The target is the glycosyl transferase family 3 domain-containing protein from Wenzhouxiangella sp. AB-CW3.

Target sequence: MGVLFPRRCPVSASCFRGMRTMFNLLGPLTNPALAPNQVLGVFSVDLVRPMAEVMGKLGSRHVMVVHSRDGLDEISPAAHTLVAELKDGEISEYELDPARFGQIAESLKDLAVADAAASLAIIESVLGGQSGPGHAMIALNAGAAIHVSGRADSLAEGIARASEILYQGRALERLRRYAERSQNL

Starting minibinder sequence: QTVEEVMALHFDRMTKISLNALKMLSDARDKNGPITQEDLQKAMAKFQADGGEEMAEFQKKMAKAMQ

Structure prediction before any mutation:
């Protein structure tokens, strides 16, 4: 549904999620040096650079702030994604082309789901090793999380490792572990 | 107002509300050094208040546009 009507994306949910994530990371911590490394999706291209700047001022060491040109607040396999990457006080801005990582999809239509059961089936299929648009979507985003956690020296290495873990069919525990460690470093 | 116009306005307003909250944190950091819990609470409260008002207006306008 959302992919078929890109101008009707769930803007309110996306913008609240992005800002809620930032506040949740900072609310219990008054020490900016403990702010976690992460990938942050934003609902508007206008928020990409400003969000990275604020995260840097608040002490984050490695953050990727992302918005896809097809309107997602995630890294997209179907379009380029705008990135502001903060690392150790320095921000670089670039477009991420998913084809350069071999993680492409012609369309996200097959990922547009009617209910929670269909969503779970897609996720379980991908975590079980199924190839396709779902694999590409998860590999790009999990790979970015692996990279910002410091477990991979480059985005390309992080994405390759995420894809390999997914194809092994036992991915959930391994990817959750990496994501949890990135928030605690 | 059409559905498309209501959506576009909502998108624009939520962007500005979000940018304002980010500016509040940036300004507090630039002015006072380390961000305090009070600074975070002020920015969060402002975002939630402005966002809540915009959500209420968006829902009313969308209901009218869909009639």

All structures and outcomes described here are computed predictions, not experimental measurements.

## Mutant 1: Phe11 to His

Phe11, in the binder's first helix, rests against target Phe43 and Ser44. For binding to the target, changing it to His is predicted to be strongly beneficial.

His11 keeps both neighbors and adds a hydrogen bond to the backbone of target Phe43, and the binder shifts its position. The imidazole probably suits this site because it combines a flat packing surface with polar nitrogens. This mutant becomes the working design.

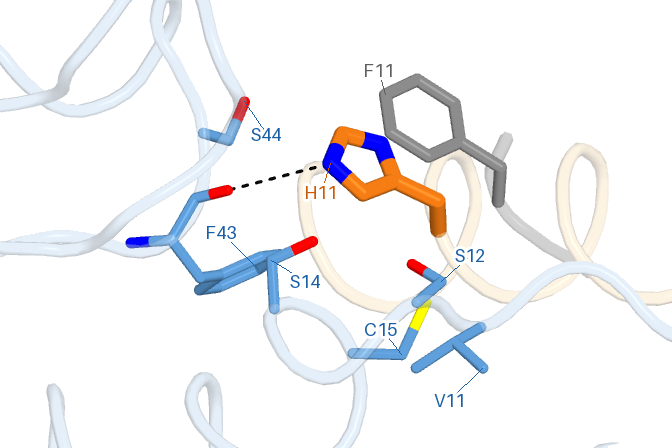
Phe11 to His, with the old side chain in gray, the new one in orange and target residues, including Phe43 and Ser44, in blue. Only one of the repeated predictions is pictured each time, with dashes for its possible hydrogen bonds; some don't hold up in repeat predictions, and the text doesn't count them.

## Mutant 2: Arg29 to Tyr and Glu53 to Lys

Binder Arg29, in the first helix, lies against target Lys57 and hydrogen-bonds to its backbone. Glu53, in the second helix, has no lasting contact with the target. Compared with the working design, the mutant is predicted to bind more tightly.

Tyr29 gives up the hydrogen bond but stays against Lys57, which binder Ile35 now touches too. Replacing a positive charge beside lysine with an aromatic ring plausibly helps, although the effects of the two substitutions cannot be separated. Both are carried forward.

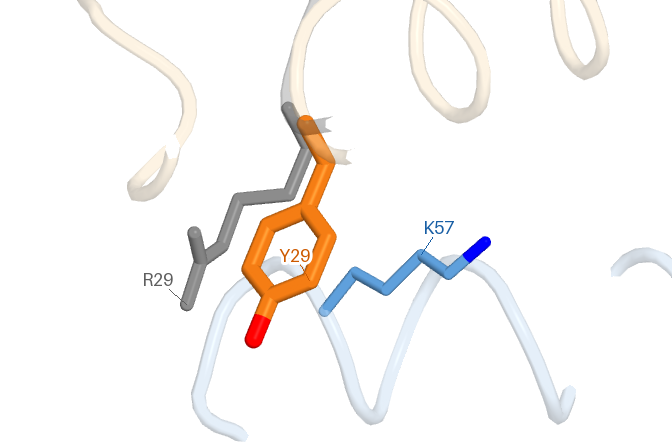
Arg29 to Tyr beside target Lys57.

## Mutant 3: Thr15 to Tyr and Tyr29 to Trp

In the working design, first-helix Thr15 hydrogen-bonds to target Ser44 and touches Asp46, while binder Tyr29 meets target Lys57. With both substitutions in place, the binder is expected to hold the target far more loosely.

No reliable bound structure emerges. Tyrosine may be too bulky for the threonine site, but the tryptophan could also contribute. Neither is kept.

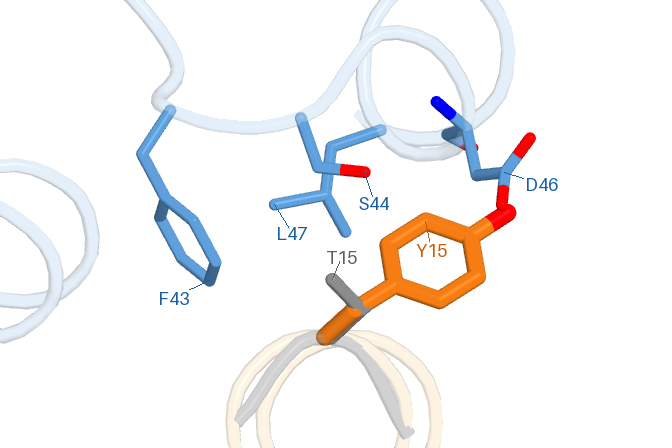
Thr15 to Tyr, overlaid on the working design's pose, near target Phe43, Ser44, Asp46 and Leu47.

## Mutant 4: Asp30 to Asn and Phe58 to Asp

Binder Asp30, in the first helix, forms a salt bridge with target Lys57, whereas Phe58, in the second, has no regular partner on the target. The mutant's modelled interaction keeps about the strength of the working design.

Asn30 loses hold of Lys57, while binder Asp58, Met7, His10 and Gln59 pick up contacts with target Val11. Either these offset the lost salt bridge or the bridge contributes little. The working design is unchanged.

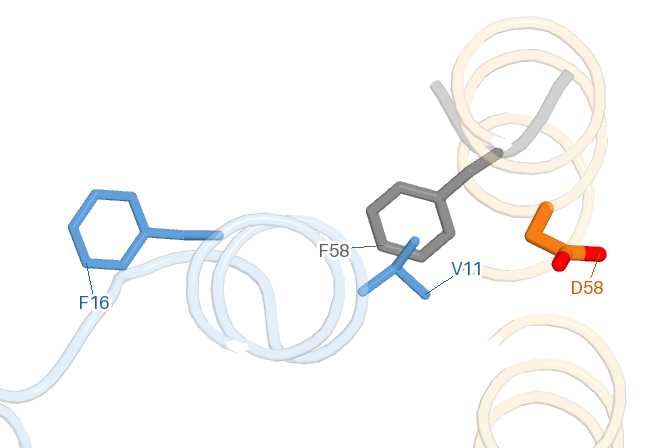
Phe58 to Asp with target Val11 and Phe16.

## Mutant 5: Ser26 to Thr

Ser26, in the binder's first helix, hydrogen-bonds to target Lys57. Essentially no effect on affinity is expected from threonine here.

Thr26 only grazes target Val54 and Lys57, and the salt bridge from binder Asp30 disappears, while binder Met62 reaches target Val11. Losing both polar links at no evident cost suggests that they matter little, perhaps because water competes for them. Ser26 stays.

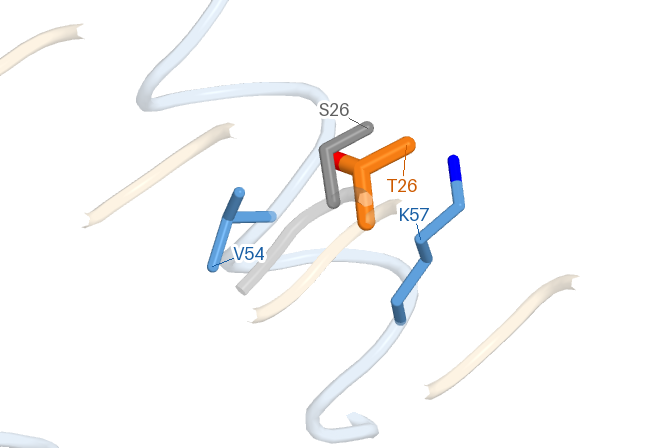
Ser26 to Thr beside target Val54 and Lys57.

## Mutant 6: Tyr29 to Phe and Phe47 to Tyr

Binder Tyr29 leans on target Lys57, and second-helix Phe47 sits against target Met19 and Met22. For predicted binding, this pair of substitutions is neutral.

Both rings keep their partners. Tyr47 adds a hydrogen bond to the backbone of target Met19, and binder Leu19 gains contact with target Asp46. The simplest reading is that the rings matter more than the hydroxyls, though opposing effects could cancel. Neither substitution is adopted.

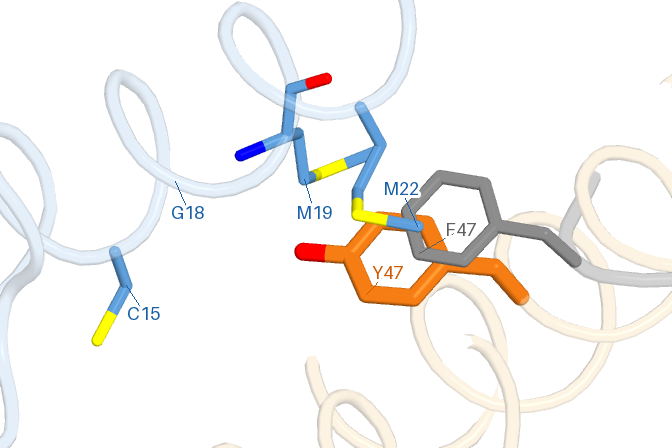
Phe47 to Tyr among target Cys15, Gly18, Met19 and Met22.

## Mutant 7: Thr15 to His

Binder Thr15 fits against target Ser44 and Asp46, hydrogen-bonding to the serine. Relative to the working design, the histidine mutant is predicted to bind much more weakly.

The binder can no longer be placed with confidence. Histidine can form hydrogen bonds, so size and geometry are likelier problems than polarity, a reading that also fits the tyrosine in mutant 3. Thr15 is retained.

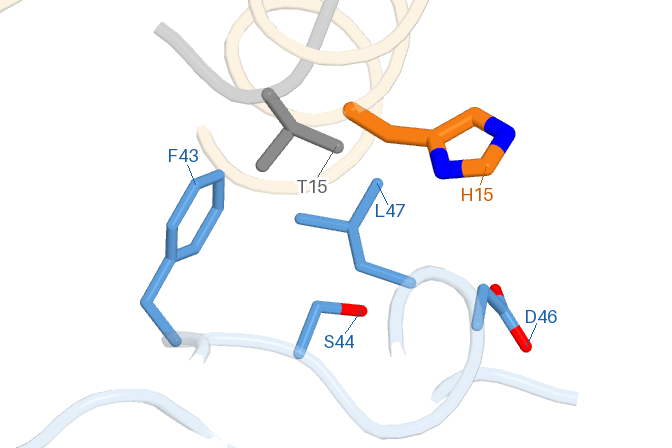
Thr15 to His near target Phe43, Ser44, Asp46 and Leu47.

## Mutant 8: Leu22 to Tyr

Leu22, in the binder's first helix, nestles among target Leu25, Pro50, Met51 and Val54. Once tyrosine replaces it, the binder is expected to attach far more loosely.

Tyr22 keeps these neighbors and also reaches target Thr21 and Leu47, but the binder moves and its Ile35 loses contact with target Lys57. The larger, hydroxyl-bearing ring probably cannot fit this hydrophobic patch without displacing the helix. Touching more residues need not mean fitting better, and Leu22 stays.

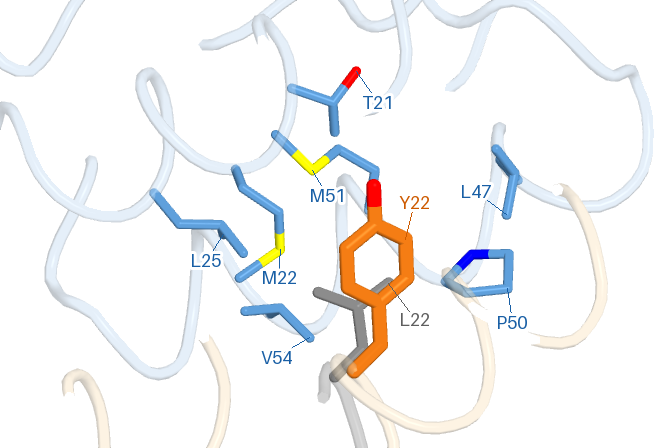
Leu22 to Tyr among target Thr21, Leu25, Leu47, Pro50, Met51 and Val54.

## Mutant 9: Ser18 to Lys and Leu22 to Asn

Binder Ser18 touches target Leu47, one helical turn from where binder Leu22 meets its hydrophobic patch. The computed interaction loses a great deal of strength against the working design.

There is no dependable pose to inspect. Burying a charge and an amide against nonpolar side chains would cost both their hydration, so either substitution could be responsible. Both are discarded.

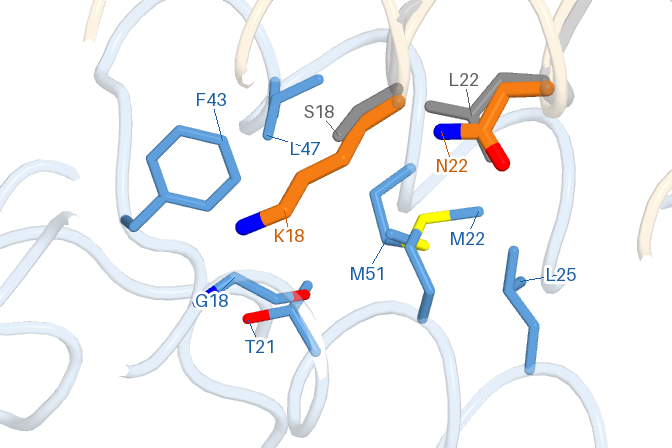
Ser18 to Lys and Leu22 to Asn, overlaid on the working design's pose, near target Met22, Leu25, Phe43, Leu47 and Met51.

## Mutant 10: Tyr29 to Lys

The ring of binder Tyr29 lies against target Lys57. The predicted effect of lysine on affinity is strongly detrimental.

Lys29 still touches Lys57, but the binder shifts and its Ile35 no longer reaches that residue. Repulsion between like charges and loss of the ring's broad surface are likely causes. The original arginine is also positive, but its backbone hydrogen bond may partly compensate. Tyr29 is kept.

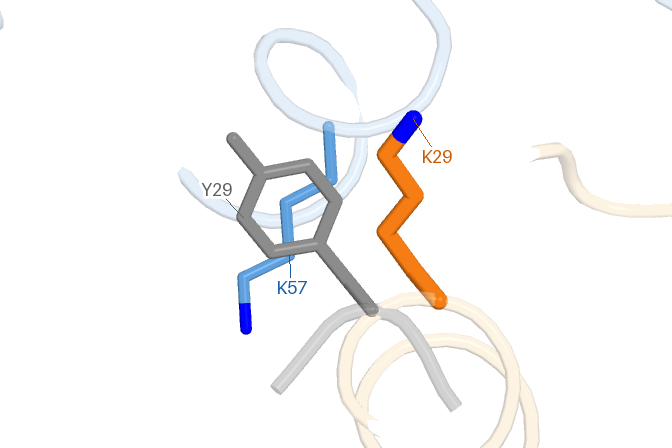
Tyr29 to Lys beside target Lys57.

## Mutant 11: Met44 to Phe

Met44, in the binder's second helix, contacts target Met22 and Leu26. For binding to the target, phenylalanine here is predicted to be neutral.

Phe44 keeps target Leu26 and trades Met22 for Phe23, while binder Met7 gains contact with target Val11. This surface seems to accept either large hydrophobic side chain. The working design keeps Met44.

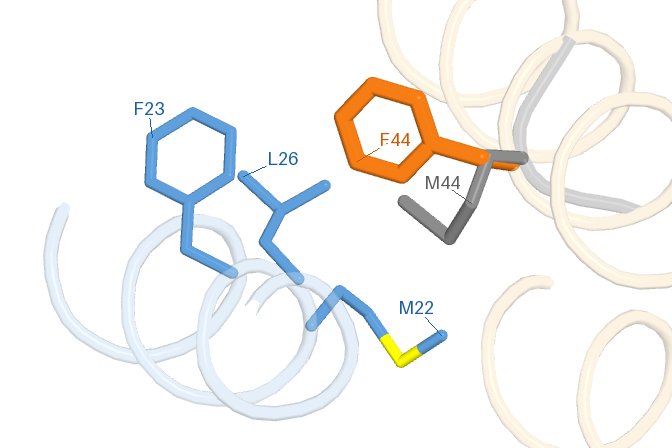
Met44 to Phe with target Met22, Phe23 and Leu26.

## Mutant 12: Leu22 to Gln

Binder Leu22 has only nonpolar partners: target Leu25, Pro50, Met51 and Val54. Set against the working design, the glutamine mutant is predicted to bind far more weakly.

Its placement on the target is uncertain. Glutamine is close to leucine in size, so the likely cause is a polar amide in a nonpolar site. The asparagine in mutant 9 may suffer in the same way. Leu22 remains.

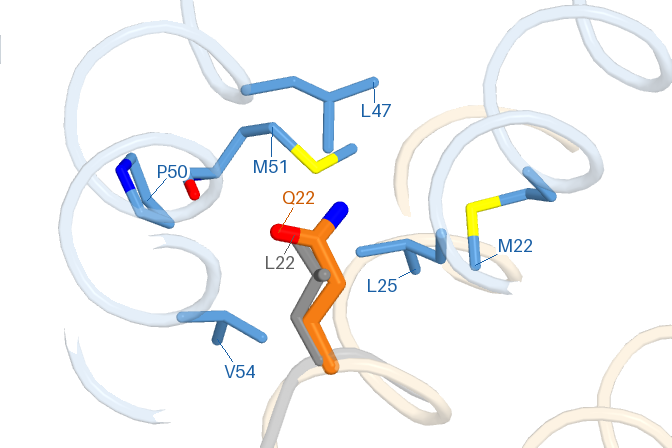
Leu22 to Gln, overlaid on the working design's pose, among target Leu25, Pro50, Met51 and Val54.

## Mutant 13: Ile35 to Tyr

Ile35, in the loop between the binder's helices, touches target Lys57 and Leu58. With tyrosine in its place, the binder is expected to hold the target more loosely.

Tyr35 touches the same residues, so the contacts do not explain the loss. Ile35 is retained.

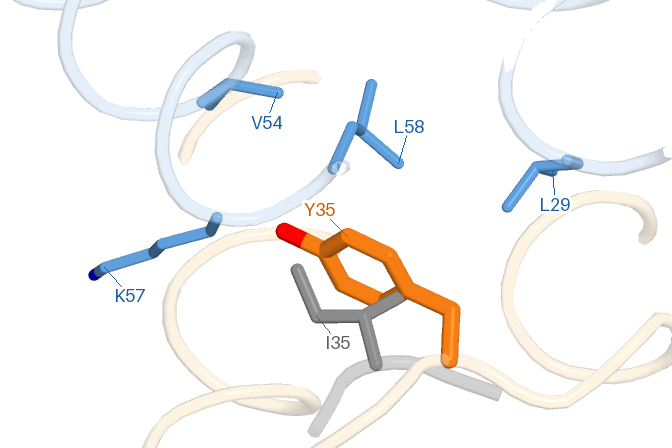
Ile35 to Tyr near target Leu29, Val54, Lys57 and Leu58.

## Mutant 14: Asp30 to Asn and Phe58 to Ser

Binder Asp30 pairs with the charge of target Lys57, and binder Phe58 makes no persistent contact across the interface. The modelled interaction is about as strong as that of the working design.

Asn30 merely brushes Lys57, and Ser58 finds no steady partner. Unlike mutant 4, this one gains no contacts elsewhere, which strengthens the inference that the salt bridge is dispensable. Neither substitution is carried forward.

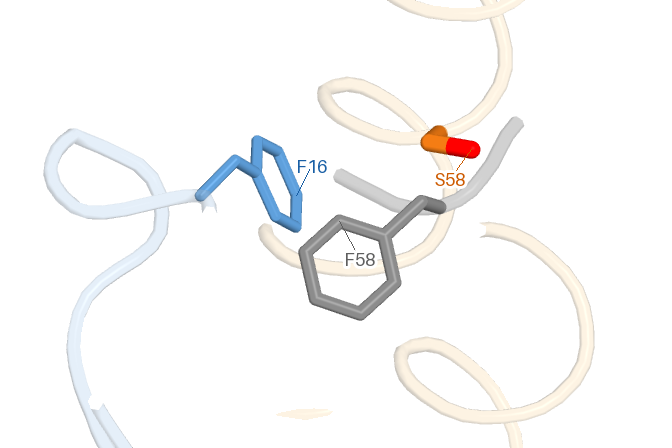
Phe58 to Ser with target Phe16.

## Mutant 15: Tyr29 to Arg and Phe47 to Lys

Binder Tyr29 rests on target Lys57, and binder Phe47 on target Met19 and Met22. The expected effect of the two substitutions on affinity is severely detrimental.

No trustworthy bound arrangement is found. Because Arg29 permits a defined pose in the starting design, suspicion falls on the charged Lys47 facing the methionines, although it is not tested alone. The working design stands.

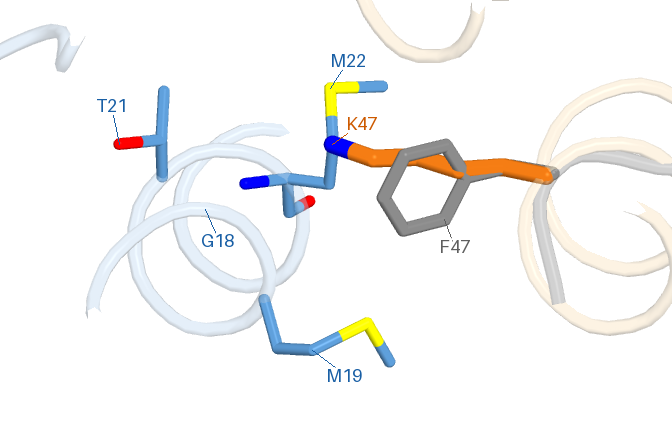
Phe47 to Lys, overlaid on the working design's pose, near target Gly18, Met19, Thr21 and Met22.

## What the target wants from a binder

The best design is mutant 2, which carries Phe11 to His, Arg29 to Tyr and Glu53 to Lys. Its interface is modelled with confidence, and it is predicted to bind far better than the starting design.

Final sequence: QTVEEVMALHHDRMTKISLNALKMLSDAYDKNGPITQEDLQKAMAKFQADGGKEMAEFQKKMAKAMQ

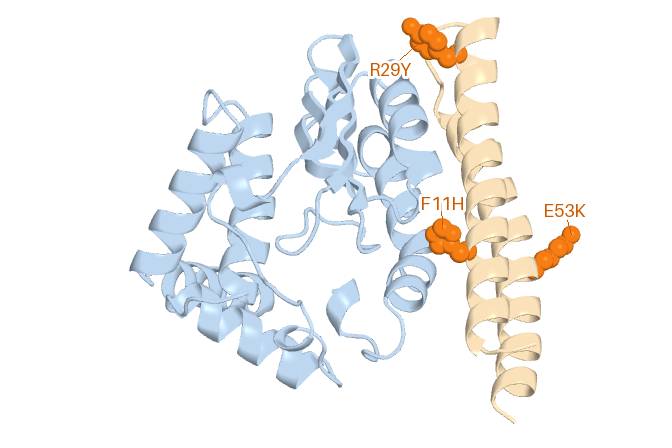
The final complex, with the target in pale blue, the binder in pale orange and its substituted His11, Tyr29 and Lys53 side chains as orange spheres.

The predictions favor a first helix that combines precise polar contacts with a hydrophobic anchor. Near target Phe43 and Ser44, they favor histidine at binder position 11 and a small hydrogen-bonding threonine at 15. The patch formed by target Leu25, Pro50, Met51 and Val54 calls for leucine at binder position 22. Beside target Lys57 and Leu58, the preference appears to be for tyrosine or phenylalanine at binder position 29 and for isoleucine over tyrosine at 35.

On the second helix, the predictions support an aromatic ring at position 47 against target Met19 and Met22, and accept methionine or phenylalanine at binder position 44. Binder positions 26, 30 and 58 tolerate the substitutions tried, even when polar links to target Lys57 are lost.

The changes to avoid, by these predictions, are a ring at binder position 15, a polar or oversized side chain at 22, lysine at 29 and, less certainly, a positive charge at 47.